The target is a DUF177 domain-containing protein from Actinomycetota.

Target sequence: MSSKHSFIIGITRLRKDPGSVMSFELSGTITDLKVVSSYVKDDQIIEVSGVAESVHGGILISGEVSTKWEGECRRCLNPTFGIMRIPVRELYERAGPESELSSQDDTYSYSGAIIDLQEMVKDQVLLELPLAPLCKDDCRGLCVNCGADLNLGPCECEDAAIDPRWAGLDILADKDR

Starting binder sequence: MSEEEELEKLVREFYEKNPKNYGGLANVVLEGFKEGDDEAVEIALARMKKNDEEEKELAEKLAEIYERRKKRQ

Co-folded model of the target and the binder:
């Protein structure tokens, strides 16, 4: 069973038995997972699976985050899509004065009998999202004059000519020169 | 019906009626109740009461069962 905004593991048994392990499979959604030109839809299922292990210093989470992303090709603006599968290995330290020797920004912590993986999942997905995806490696893009998708074939525009619709404005002639 | 069976029935029925993605907090309550982990139960219930109305209503029912057992201890 999954939640739309949380990835929670109960660790009651891990807390009782040092060195023990448990497997988990979680699924849910996270809103606002986006970068410049790609994103995970708000209703796209994100799956997190792996093993939680009680170790010295906390709970070690080892597993995989997987989901689908969407975006726009940086050259032709057509929709583009992908799948991400992100291996993760993160230590969750028990929050408290005696269990922490120093505070670090890149560590995760828990308190009580619950670990919430949502921030780790969000961090991993945001790091993996492509900033400027391509629909394919050899995308030919759009014609700068007419906007035609050159992947569908050449357009008839003259490469050196200014579109006749702009000739009366003289904007490019003023700025270019 | 034992308190554990009563609580398990409520949790099962909740997930059956709500096929949308709800979080695992109700399962944390169930497992914490089975293991005698009061901290897990109380934290999970508190979080459920802050979620949507359906989770809040379930949490109130689960809390009544939990409090009956605590009162006997």
């Amino acid at each position: 069973m999954s939640s739309k905004h949380s990835f929670i593991i109960g660790i009651t048994r891990l807390r009782k038995d040092p060195g023990s392990v448990m497997s988990f499979e979680l699924s849910g959604t996270i809103t606002d997972l986006k970068v410049v030109s790609s994103y995970v839809k708000d209703d796209q299922i994100i799956e997190v699976s792996g093993v939680a292990e009680s170790v010295h210093g906390g709970i070690l989470i080892s597993g995989e985050v997987s989901t689908k992303w969407e975006g726009e090709c940086r050259r032709c603006l057509n929709p583009t899509f992908g799948i991400m599968r992100i291996p993760v290995r993160e230590l969750y330290e028990r929050a408290g004065p005696e269990s922490e020797l120093s505070s670090q920004d890149d560590t995760y912590s828990y308190s009580g009998a619950i670990i919430d993986l949502q921030e780790m999942v969000k961090d991993q997905v945001l790091l993996e999202l492509p900033l400027a995806p391509l629909c394919k490696d050899d995308c030919r893009g759009l014609c700068v004059n007419c906007g035609a998708d050159l992947n569908l074939g050449p357009c008839e525009c003259e490469d050196a000519a200014i579109d006749p619709r702009w000739a009366g404005l003289d904007i490019l002639a003023d700025k270019d020169r | 019906m034992s308190e554990e069976e009563e609580l398990e029935k409520l949790v099962r029925e909740f997930y059956e009626k709500n096929p949308k993605n709800y979080g695992g907090l109700a399962n944390v309550v169930l497992e914490g109740f089975k293991e005698g982990d009061d901290e897990a139960v109380e934290i999970a219930l508190a979080r459920m009461k802050k979620n949507d109305e359906e989770e809040k209503e379930l949490a109130e029912k689960l809390a009544e069962i939990y409090e009956r057992r605590k009162k006997r201890q």

Every structure and every effect on binding described here comes from computation, and none has been measured.

Say whether L25W/E35S, both in the binder's second helix, raises predicted binding over the starting design. It doesn't; it lowers it. One mutation replaces leucine with a much larger aromatic ring, and the other trades a negative charge for a small hydroxyl group. Neither the start nor the variant has a reliable placement on the target, so contacts cannot explain the loss. The start remains the best design so far.

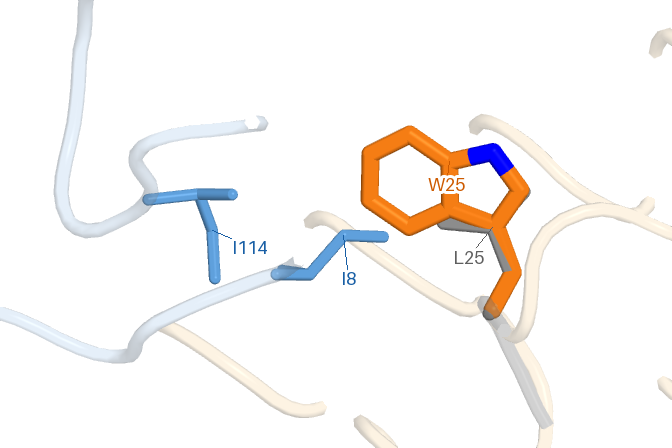
L25W near target I8 and I114, with the old binder laid onto the new pose; in the close-ups the old side chain is gray, the new one orange and target residues blue. These views use one predicted model apiece and draw its polar contacts as dashes; the text counts only contacts that most of the models share.

Will V28L/E35D, in the same helix, let the binder engage the target more strongly? No, the prediction is less strongly. Both mutations are conservative: leucine adds a carbon to valine, and aspartate keeps glutamate's charge on a shorter arm. The binding arrangement is still uncertain, so neither can be singled out, and both are dropped.

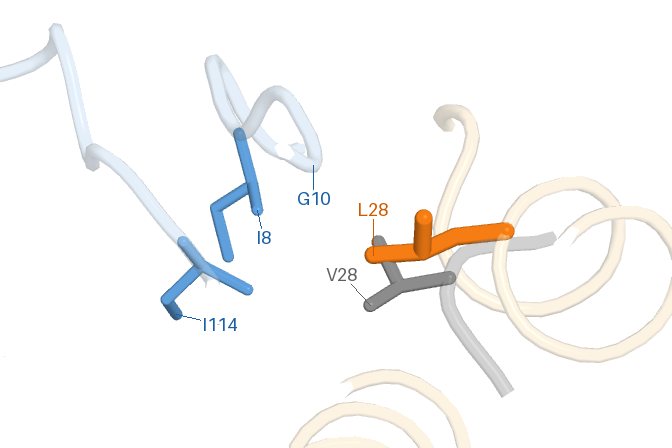
V28L with target I8, G10 and I114.

Claim: the K20P/L25K variant and the best design so far are predicted to bind about equally. True or false? False; the variant is expected to bind worse. Proline restricts the backbone of the loop before the second helix, while lysine puts a charge at a hydrophobic position in that helix. Either could be costly, but there is no dependable pose to check them against. The start is kept.

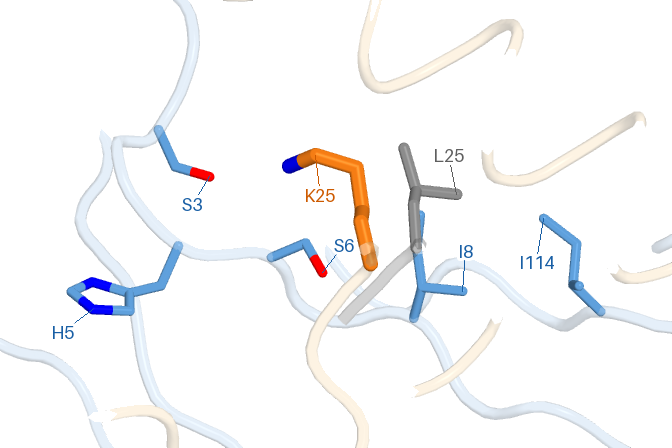
L25K with target S3, H5, S6, I8 and I114.

Choose one label for the computed effect of N21M: beneficial, detrimental, or neutral. Neutral. This loop position goes from a polar amide to a flexible hydrophobic side chain, which makes no consistent contact with the target. It seems to offer the binder no foothold, and the mutation is set aside.

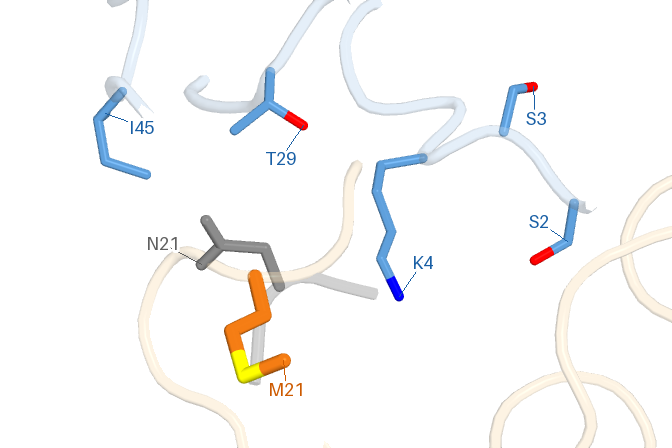
N21M with target S2, S3, K4, T29 and I45.

Say whether V28A/D37E raises predicted binding. It doesn't; binding is expected to fall. Alanine removes hydrophobic surface from the second helix, and glutamate lengthens an acidic side chain in the loop that follows. The complex is poorly defined both before and after, leaving the cause open. The starting design stays.

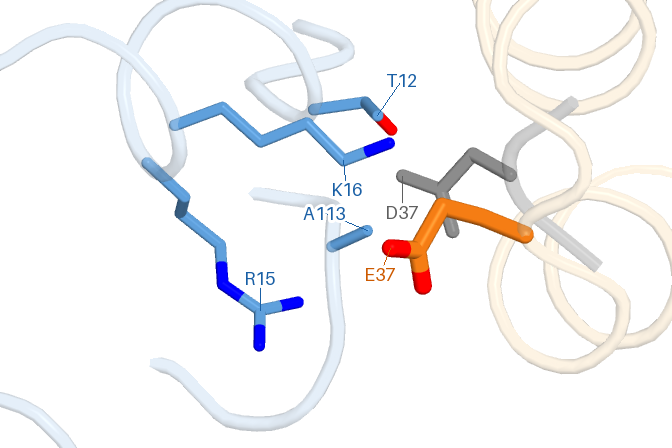
D37E with target T12, R15, K16 and A113.

Will I43Q, in the third helix, let the binder engage the target more strongly? Yes, far more strongly in the prediction. With isoleucine here, the binder had no well-defined position on the target. With glutamine it has one: Q43 hydrogen bonds to the backbone of target S111 and A113, and rests against target G112 and I114.

The likely reason is that this target loop offers backbone polar groups, which an isoleucine side chain could cover but never satisfy. Glutamine's amide can both donate and accept hydrogen bonds, and because those bonds are directional, they may help fix the binder's orientation. The I43Q variant becomes the best design so far.

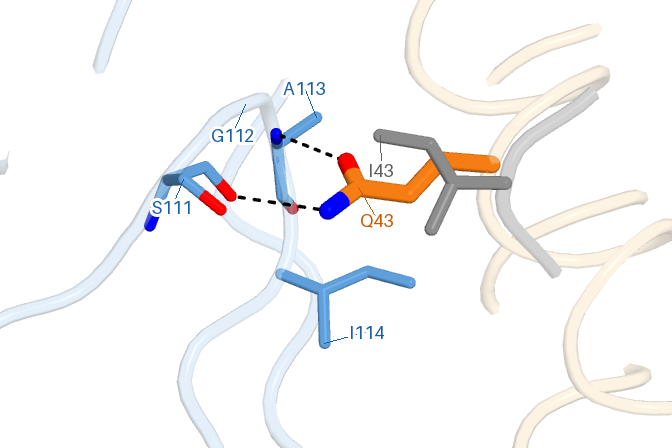
I43Q with target S111, G112, A113 and I114.

Claim: adding D52N leaves predicted binding about equal to that of the best design so far. True or false? True, about equal. Binder D52, in a loop after the third helix, only grazes target K4, and the similarly sized but uncharged asparagine only grazes target S2 and S3. The charge appears to do little in this pose. D52 is retained.

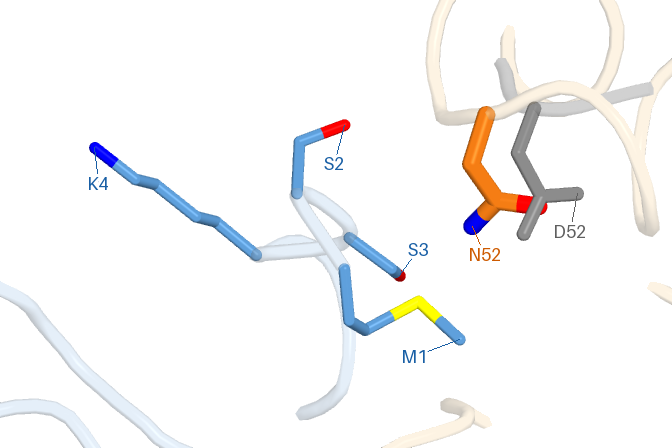
D52N with target M1, S2, S3 and K4.

Choose one label for the computed effect of N18Q/D52Q, a pair of loop mutations: beneficial, detrimental, or neutral. Detrimental, by a large margin. The variant no longer has a trustworthy pose, although binder N18 had no lasting target contact and D52 only brushed target K4. Such faint contacts do not explain the drop. The longer side chains might disturb the binder's own loops, but that is a guess, and the round cannot say which matters. Neither is carried forward.

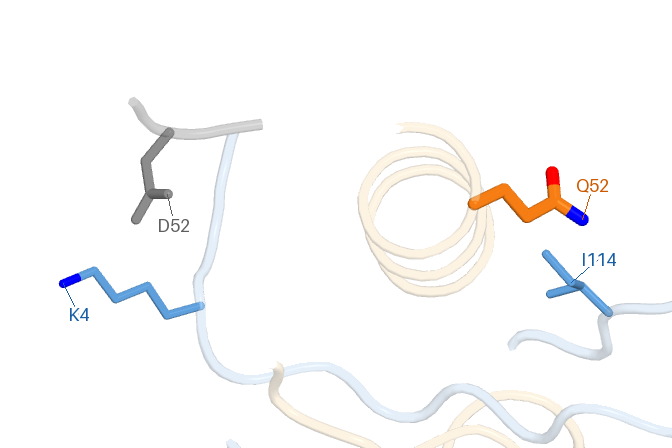
D52Q with target K4 and I114, the variant laid onto the earlier design's pose.

Say whether N51S, in the loop after the third helix, raises predicted binding. It does. Asparagine lightly touched target S2 and S3, and the smaller serine lightly touches target K4 and H5. The pose also shifts, so that binder L25 now packs against target H5 while binder V28 loses contact with target G10. Since serine itself touches so little, the gain probably comes from letting the binder settle differently against the target's N-terminal stretch. N51S joins I43Q in the best design so far.

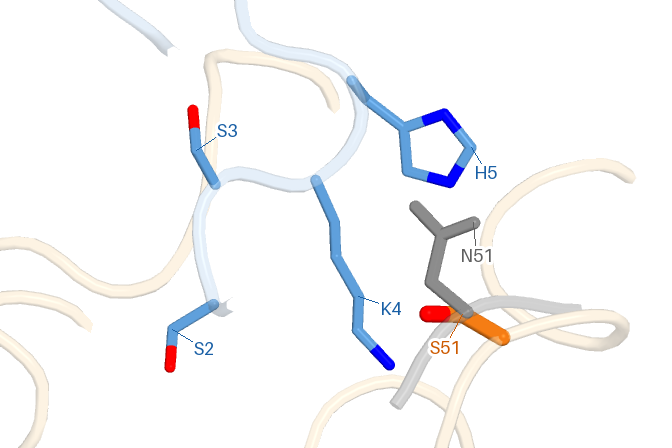
N51S with target S2, S3, K4 and H5.

Will A40V/R47E, both in the third helix, let the binder engage the target more strongly? No, it is predicted to engage far less strongly. Binder A40 just reached target T12, R15 and A113, whereas the bulkier valine presses on target A113 and I114. Binder R47 lay against target I114, whereas the shorter, oppositely charged glutamate only skims that residue and target H5.

The pose moves as well. Binder V28 trades target I114 for I8, binder E31 loses its salt bridge to target R13, and binder E35 comes away from target T12. Valine may act as a wedge, or a carboxylate may be unwelcome beside the hydrophobic I114; the pair cannot separate these ideas. Both mutations are discarded.

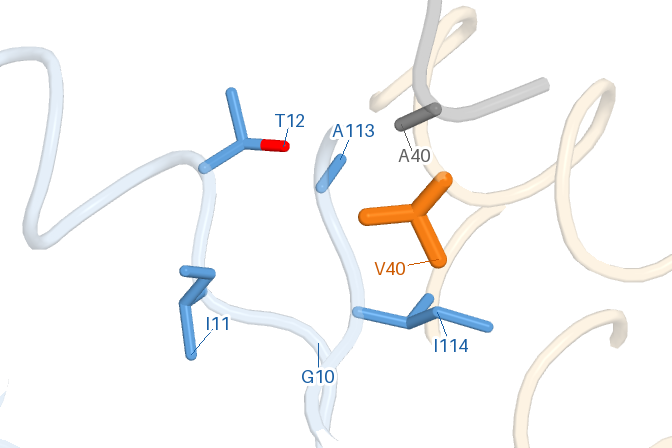
A40V with target G10, I11, T12, A113 and I114.

Claim: a D52N variant of the design that now carries N51S is predicted to bind about as well as that design. True or false? False; the variant is expected to bind worse. In the pose that came with N51S, binder D52 forms a salt bridge with target K4. Asparagine gives this up for a glancing contact with target S3, and binder V28 regaining target G10 does not make up the difference. The same mutation was neutral when D52 merely grazed K4, which suggests that the charge matters only once it is positioned to pair. D52 stays.

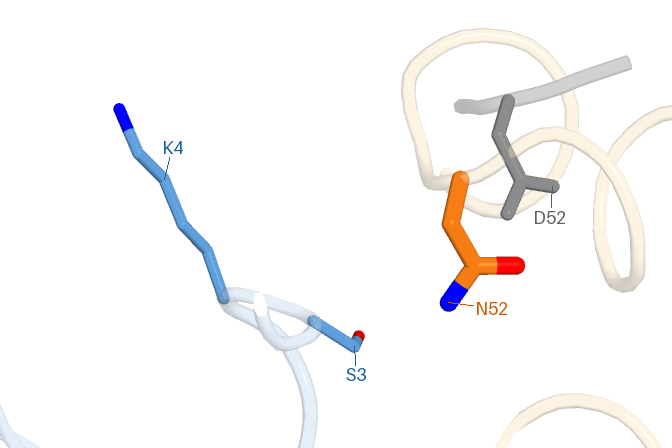
D52N with target S3 and K4.

Choose one label for the computed effect of G24F, in the loop leading into the second helix: beneficial, detrimental, or neutral. Strongly detrimental. Glycine had only a faint contact with target H5, while phenylalanine packs against target L26. Binder Y22 also gains target K4, and binder V28 gains target G10. These added contacts do not account for a loss. Perhaps the loop needs glycine's backbone freedom, or has no room for a ring without strain. G24 is kept.

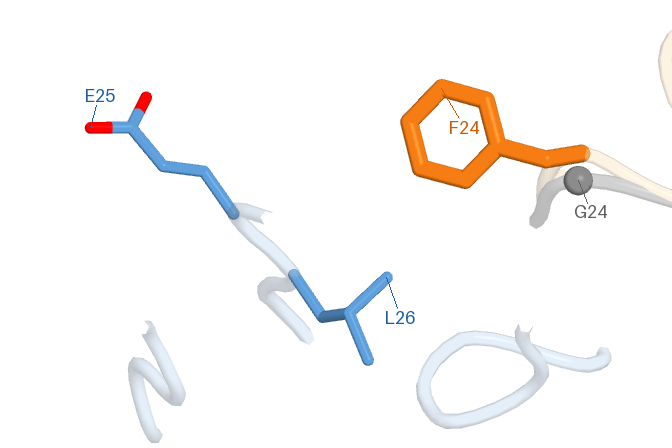
G24F with target E25 and L26.

Say whether E31W, in the second helix, raises predicted binding. It doesn't; it lowers it sharply. Binder E31 forms a salt bridge with target R13, and tryptophan hardly reaches that arginine. An aromatic ring can stack favorably on arginine, but this one does not, so the loss most likely reflects a charge pair removed with nothing to replace it. The glutamate remains.

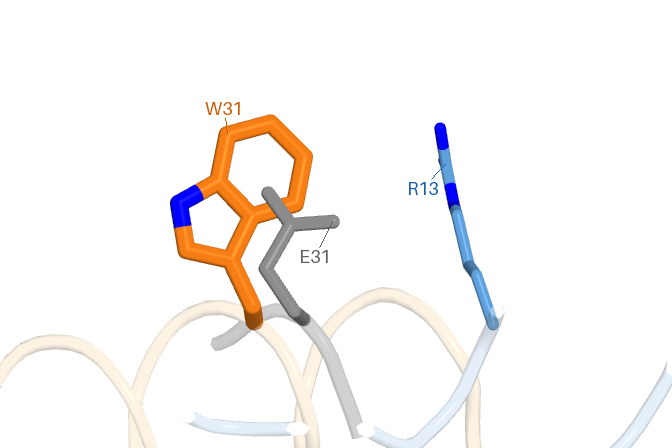
E31W with target R13.

Will V28I/R47L let the binder engage the target more strongly? Yes, more strongly, according to the prediction. In the second helix, V28 packed against target I114, while isoleucine, one carbon larger, covers target I8 and G10 too. In the third helix, R47 lay against target I114, while leucine rests on target H5. Isoleucine plausibly fills the hydrophobic surface of these target strands better, and leucine provides packing without bringing a charge close to it. The two mutations arrive together, so neither can take the credit alone. Both enter the best design so far.

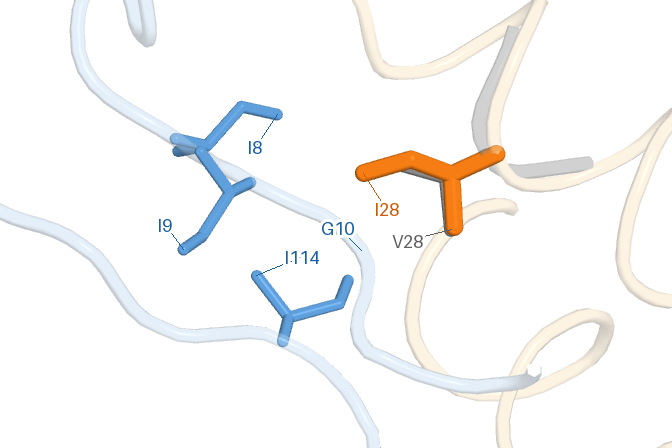
V28I with target I8, I9, G10 and I114.

Claim: the N21M/V41I variant and the best design so far are predicted to bind about equally. True or false? True, about equally. Loop residue N21 brushes target S3, and methionine does little more, brushing target S2 and S3. Position 41, in the third helix, has no regular target contact as either valine or isoleucine. Extra hydrophobic surface seems to gain little where it has almost nothing to lie against, and the pair is not adopted.

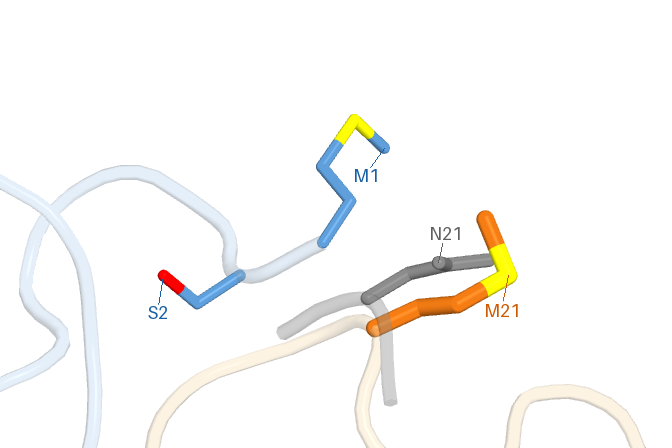
N21M with target M1 and S2.

The best design overall carries V28I, I43Q, R47L and N51S. It is predicted to bind far better than the start, and its modelled interface is well defined.

Final binder sequence: MSEEEELEKLVREFYEKNPKNYGGLANIVLEGFKEGDDEAVEQALALMKKSDEEEKELAEKLAEIYERRKKRQ

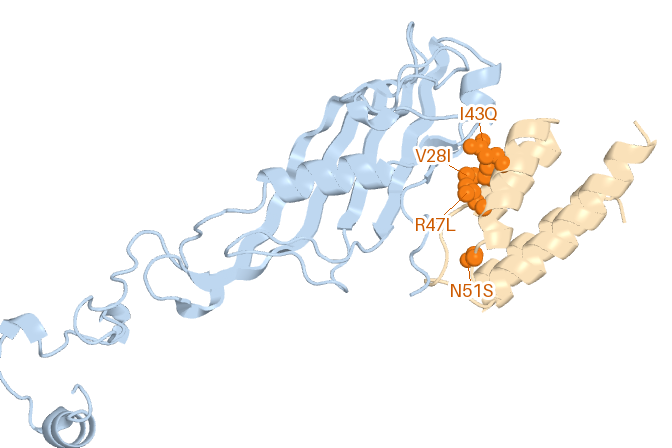
The whole final complex, with the target in pale blue, the binder in pale orange and side chains that differ from the start as orange spheres.

For this target, the predictions favor a polar anchor beside a patch of aliphatic packing. The anchor, and the clearest single gain, is glutamine at binder position 43, hydrogen bonded to the backbone of target S111 and A113. The packing comes from binder L25 on target H5 and I8, binder I28 on target I8, G10 and I114, and binder L47 on target H5.

They also favor acidic side chains facing the target's basic helix. Binder E31 pairs with target R13, binder E35 with target K16, and binder D37 and E39 with target R15, while D37 also hydrogen bonds to target T12. Of these, only E31 was mutated on its own. Near the target's N-terminus, the preferred combination is a small serine at binder position 51 followed by aspartate at 52.

The predictions argue against isoleucine at binder position 43, bulky aromatics at 24 or 31, and removing a charge that is engaged in a salt bridge. A40V/R47E and N18Q/D52Q are also worth avoiding, though their large predicted losses are known only for the pairs.